Side-chain changes in a minibinder against the ATP synthase epsilon chain

Target, the ATP synthase epsilon chain of Jeotgalibaca porci: MAEMHVSVITPDGTIFDHRAKAVNAQTTYGGITIMPGHMPIIVPLAIGELRVTRITESDDSENYIAVSGGIMEVEADQINIIANTAERSRDIDLDRAENAKKEAEASMIRARDAKNKIEFNRARVALAKAVNRIGVSEKRL

Starting binder, 87 residues: QEEPKKEVKKIFEFFRDFLNDEEKKVVKKGKKESPRKFKLLLAYMENTKEETLEEIKEGDDVEYVKEVVKSAVKTVIKWMRKFLKQQ

The site centered on the target's nonpolar strand residues I9, I42, I71 and I82. Around them lay an acidic edge (E73, E75), a loop (P11, D12) and a helix (I118, R122). The binder presented its second and third helices to this surface. All structures were computed, and every binding outcome is a prediction drawn from a modeled interface, not a measurement. Each round started from, and was compared with, the best design so far.

Round 1 made W79L+K82L. Binder W79 had touched target T10, P11, I82 and A83 and hydrogen-bonded to the T10 backbone, while binder K82 lay against target P11 and D12. The pair seemed to leave predicted affinity higher and was kept. L79 retained target P11 and I82, and L82 grazed target I9 and G13. Compact nonpolar side chains may have suited this patch well enough to offset the lost hydrogen bond.

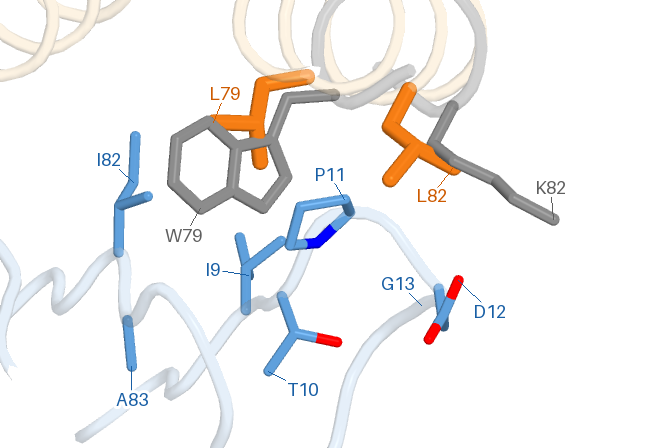
W79L+K82L near target T10, P11 and I82, with old side chains gray, new ones orange and target residues blue. Only one of the repeated predictions is pictured each time, with dashes for its possible hydrogen bonds; some don't hold up in repeat predictions, and the text doesn't count them.

Round 2 tried K39R+Q86N, at binder residues that only brushed target I42 and T14, respectively. The modeled binder probably bound about as tightly as before, and neither change was kept. Neither replacement held a steady contact, suggesting that both positions were peripheral.

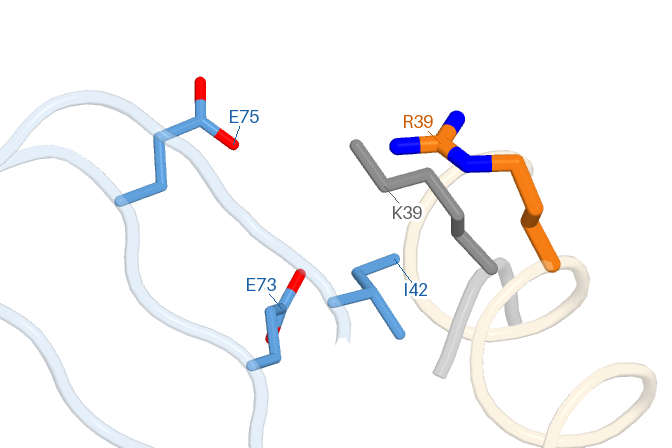
K39R with target I42, E73 and E75.

Round 3 evaluated R36Q+L40F+L41A. Binder R36 had formed salt bridges with target E73 and E75, L40 rested on target I71 and I82, and L41 grazed the latter. The result was a far looser predicted binder, with no reliable placement on the target. Losing the positive charge or crowding the isoleucines could each have contributed.

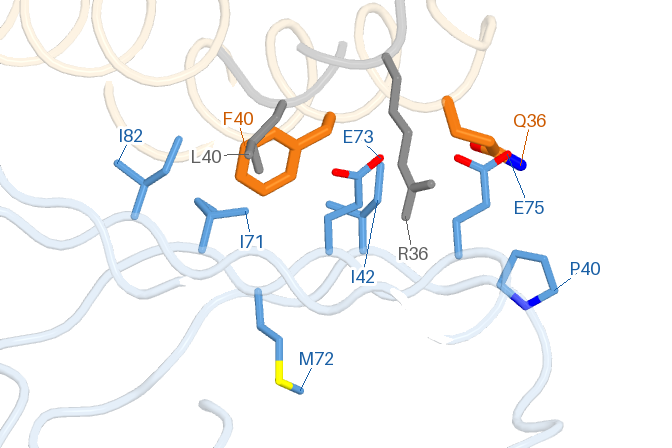
R36Q+L40F near target I71, E73, E75 and I82.

Round 4 introduced L40D+V68I+L82Q. Binder L40 covered target I71 and I82, V68 had no lasting contact, and L82 skimmed target I9 and G13. Predicted affinity appeared much lower, and the binding geometry was uncertain. Burying a carboxylate against isoleucines is costly, which made L40D a plausible cause.

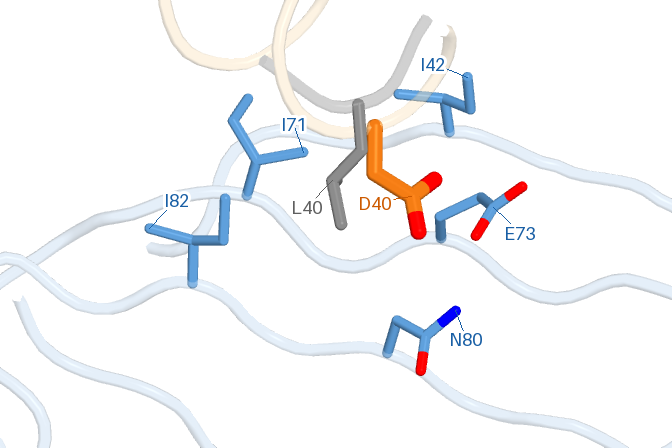
L40D overlaid on the earlier pose, near target I71, E73 and I82.

Round 5 combined L40N+Y44M+K78R. Binder L40 and Y44 shared target I71 and I82, Y44 hydrogen-bonded to target N84, and K78 met target P11 and paired with D12. The variant probably bound far less tightly in the model and could not be placed with confidence. A polar amide and the loss of a ring may both have weakened the nonpolar center.

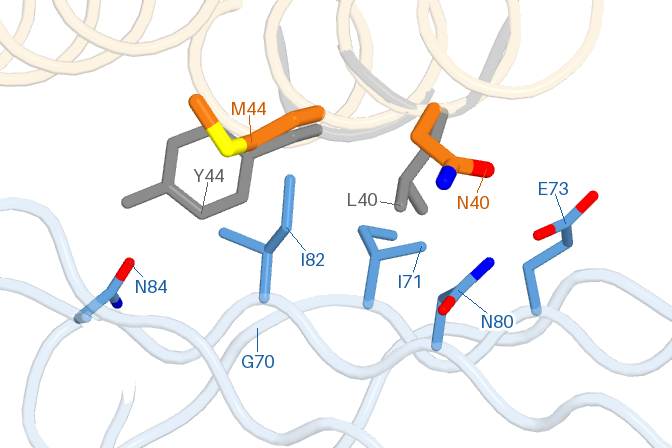
L40N+Y44M overlaid on the earlier pose, near target I71, I82 and N84.

Round 6 assessed P35A+Y44W+T75A. Binder P35 had no steady contact, Y44 engaged target I71, I82 and N84, and T75 touched target P11. This gave a far tighter predicted binder, and all three changes were carried forward. W44 preserved the tyrosine's partners, including the hydrogen bond, and A75 stayed against target P11. Binder L40 also reached target N80, E51 hydrogen-bonded to target N84, and E55 gained a backbone hydrogen bond with target R122. The larger ring may have covered the isoleucines better, and alanine favors helices more than proline or threonine, but no change was isolated.

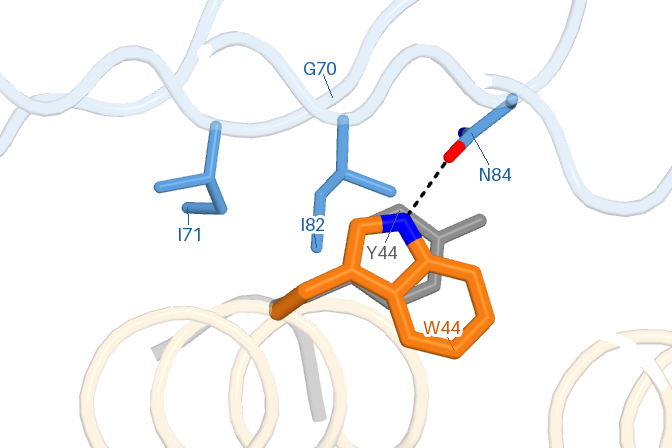
Y44W beside target G70, I71, I82 and N84.

Round 7 made L40I+A43V+D60G. Binder L40 had touched target I71, N80 and I82, A43 met target I42, and D60 formed a salt bridge with target R122. The set seemed to lower predicted affinity. I40 added target E73 and V43 added target I71, but G60 lost the salt bridge, and binder W44 lost target I71 and its hydrogen bond to N84. The beta-branched side chains may have nudged the tryptophan aside.

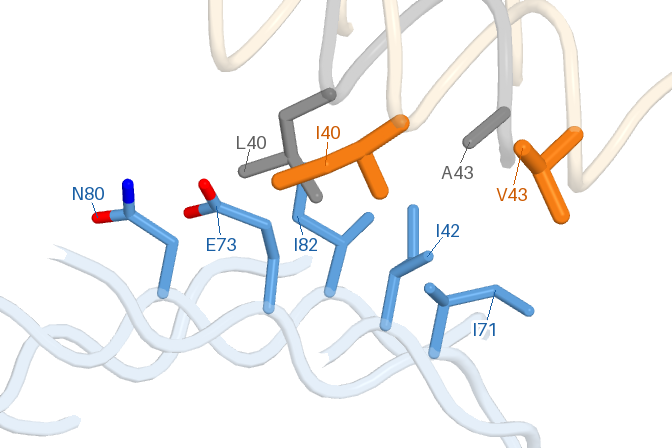
L40I+A43V near target I42, I71, E73 and I82.

Round 8 tested R36H+Y64V+L79I. Binder R36 bridged to target E73 and E75, Y64 lay against target R122, and L79 touched target P11 and I82. Modeled binding was probably much weaker. H36 hydrogen-bonded to both glutamates without salt bridges, V64 touched target I118 instead of R122, and I79 added target T10. Binder E55 also lost its salt bridge to target R122. A short, mostly neutral histidine was likely a poor substitute for arginine.

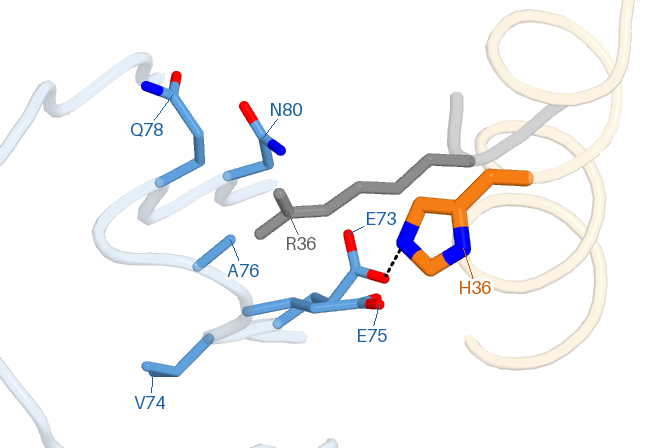
R36H with target E73, E75 and Q78.

Round 9 evaluated L41F+W44L+A75G. Binder L41 grazed target I82, W44 spanned target I71, I82 and N84, and A75 met target P11. The variant was a much looser predicted binder with no dependable pose. Leucine lacks the indole's breadth and hydrogen-bond donor, and glycine may have loosened the third helix.

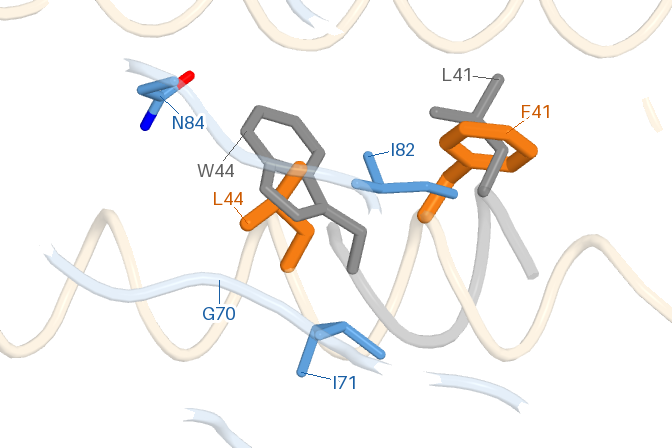
L41F+W44L near target I71, I82 and N84.

Round 10 paired K57A+Q86N. Binder K57, in a loop, leaned on target I118, whereas Q86 had no steady partner. Predicted affinity seemed to fall sharply, and the placement was unresolved. Because Q86N had been tolerated in round 2, suspicion fell on shortening the lysine, although the background had since changed.

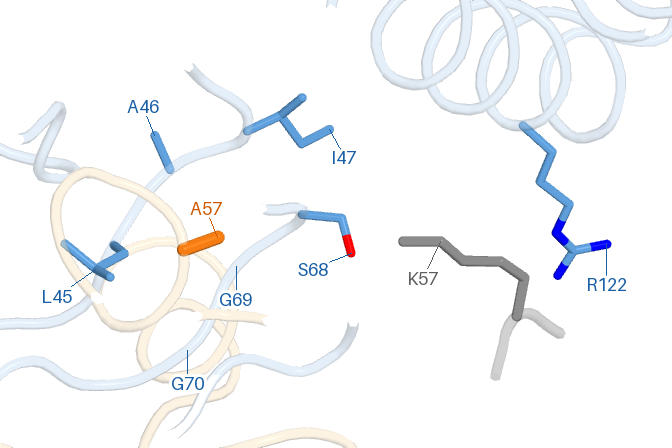
K57A overlaid on the earlier pose, with target S68, G69 and R122.

Round 11 introduced D60P+K78V+L79F. Binder D60 paired with target R122, K78 touched target P11 and paired with D12, and L79 met target P11 and I82. The modeled binder probably held far less tightly, with no trustworthy arrangement. Removing charge pairs on both flanks of the site offered a likely explanation.

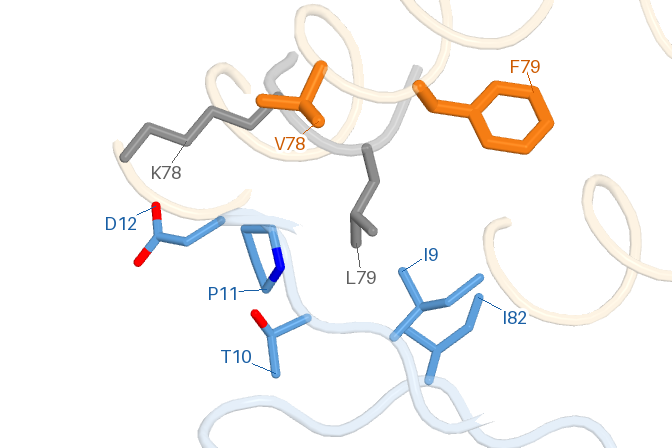
K78V+L79F overlaid on the earlier pose, near target P11, D12 and I82.

Round 12 assessed Y64L+L79N+F83I. Binder Y64 rested on target R122, L79 on target P11 and I82, and F83 on target I9 and I82. The outcome was a far looser predicted binder whose position was uncertain. Asparagine among nonpolar neighbors, along with the loss of aromatic rings, may have undermined packing.

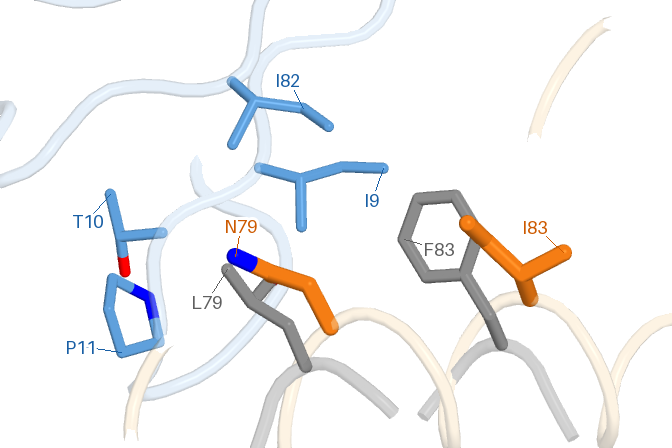
L79N+F83I near target I9, P11 and I82.

Round 13 made K37M+N47H. Binder K37 had no persistent contact, and N47 touched target I71. The pair appeared to leave predicted affinity much lower, without a credible pose. Histidine may have been too bulky there, but the contacts did not settle the cause.

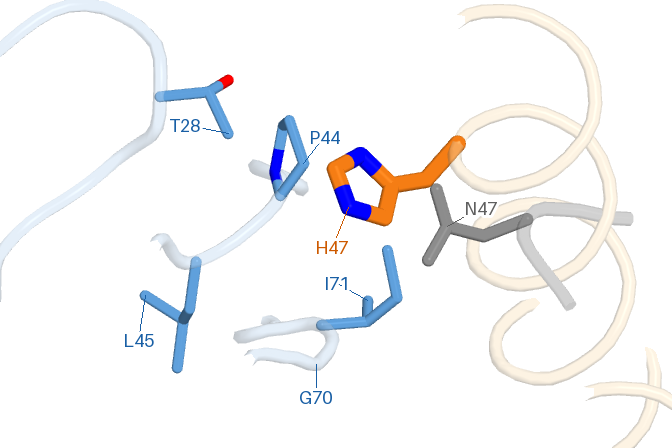
N47H with target P44, G70 and I71.

Round 14 tried W44I+N47W+E55S. Binder W44 engaged target I71, I82 and N84, N47 touched target I71, and E55 paired with target R122. Binding was probably far weaker in the model, which found no reliable fit. A tryptophan one turn along the helix apparently could not make up for the combined loss of the original ring and a salt bridge.

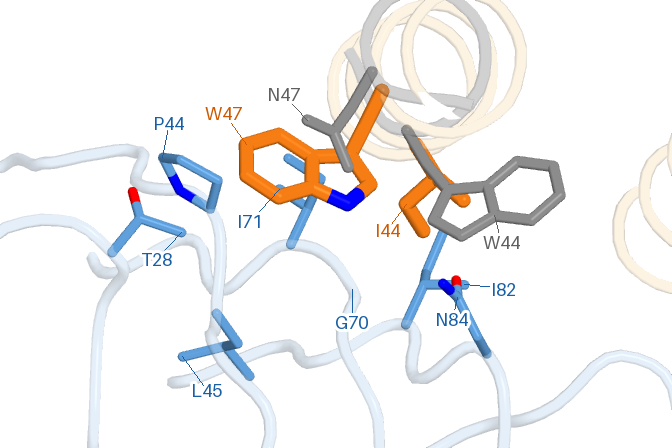
W44I+N47W overlaid on the earlier pose, near target I71, I82 and N84.

Round 15 evaluated L41Y+E58S+L79D. Binder L41 and E58 lightly touched target I82 and I118, respectively, and L79 sat against target P11 and I82. This produced a much looser predicted binder with no settled orientation. Aspartate at binder position 79 would have put charge on a nonpolar patch near target D12, a likely penalty.

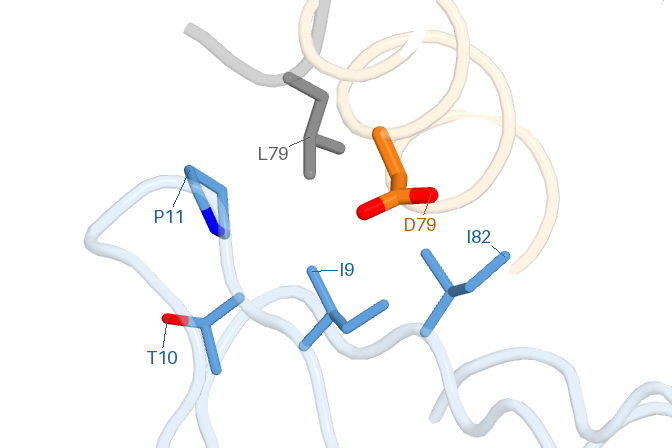
L79D near target I9, P11 and I82.

Round 16 combined P4V+K39R+K49G, at binder positions with no steady target contact. The set seemed to raise predicted affinity and was kept. The new residues made no lasting contacts either. Binder L41 settled against target I82, while E51 lost its hydrogen bond to target N84. These shifts did not clearly explain the gain, and K39R had brought none in round 2.

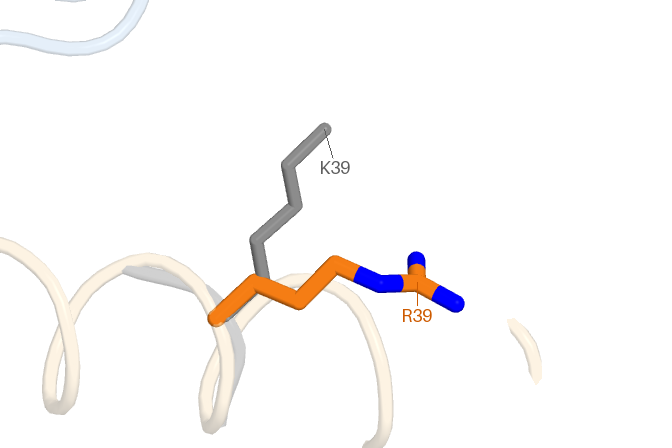
K39R, with no target residue close enough to be drawn.

Round 17 tested W44L+E55F+F83L. Binder W44 covered target G70, I71 and I82 and hydrogen-bonded to N84, E55 paired with target R122, and F83 touched target I82. The modeled binder probably bound much less tightly, and its pose was doubtful. Every nonaromatic replacement at binder position 44 had now accompanied a large loss, suggesting that the ring mattered.

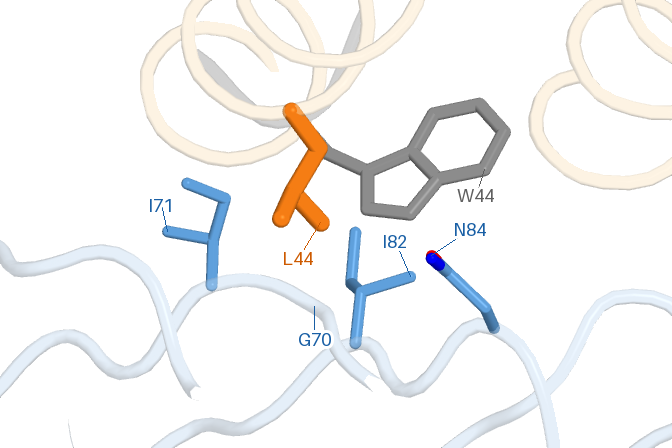
W44L overlaid on the earlier pose, near target G70, I71, I82 and N84.

Round 18 assessed K37M+T48N+V68I. Binder T48 skimmed target N84, and K37 and V68 had no steady contacts. The variant was a far looser predicted binder and could not be positioned reliably. The contacts offered no explanation, though K37M and V68I had each appeared in an earlier large loss.

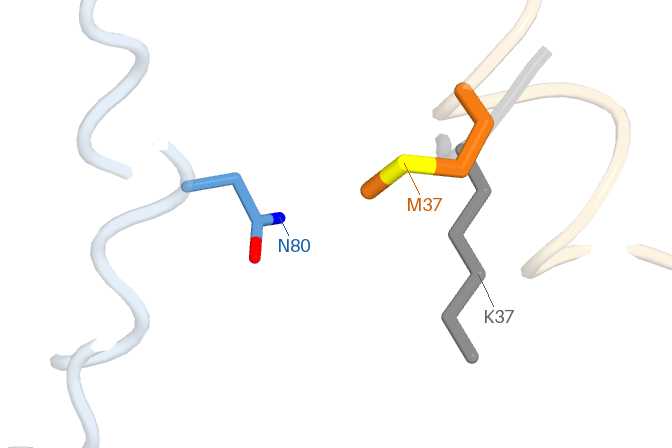
K37M with target N80.

Round 19 made L41E+Y64R+F83L. Binder L41 and F83 both touched target I82, and Y64 lay against and hydrogen-bonded to target R122. Predicted affinity appeared far lower, with no well-defined complex. Glutamate beside an isoleucine and arginine facing another arginine were both plausible liabilities.

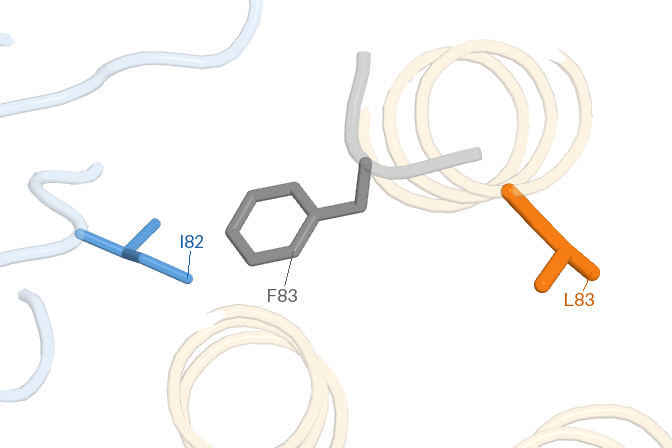
F83L overlaid on the earlier pose, beside target I82.

The best design overall came from round 16 and carried P4V+P35A+K39R+Y44W+K49G+T75A+W79L+K82L. Its interface was modeled with confidence, and it was predicted to bind far more tightly than the starting binder.

Final binder: QEEVKKEVKKIFEFFRDFLNDEEKKVVKKGKKESARKFRLLLAWMENTGEETLEEIKEGDDVEYVKEVVKSAVKAVIKLMRLFLKQQ

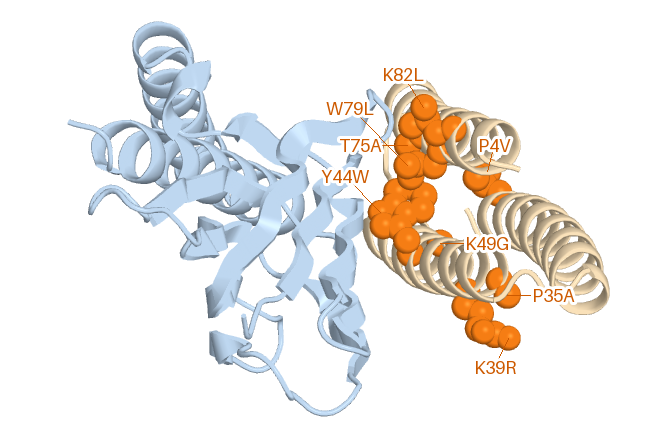
The final complex, with the target pale blue, the binder pale orange and side chains that differ from the start as orange spheres.

The predictions favored a nonpolar center flanked by complementary charges, although changes came in groups and individual roles remain inferences. Over target I71 and I82, they favored leucines at binder positions 40 and 41 and, at 44, an aromatic ring able to hydrogen-bond to target N84, preferably tryptophan. Binder A43 and N47 bordered this patch, and F83 added cover for target I82. Around target P11, the preferred binder residues were a small A75 and the nonpolar L79 and L82.

On the flanks, the predictions favored binder R36 against target E73 and E75, binder K78 against target D12, binder E55, D60 and Y64 around target R122, and the long binder K57 beside target I118. They argued against polar or acidic side chains at binder positions 40, 41 and 79, nonaromatic residues at 44, 64 and 83, added bulk at 40, 43 and 47, and removal of the flanking salt bridges.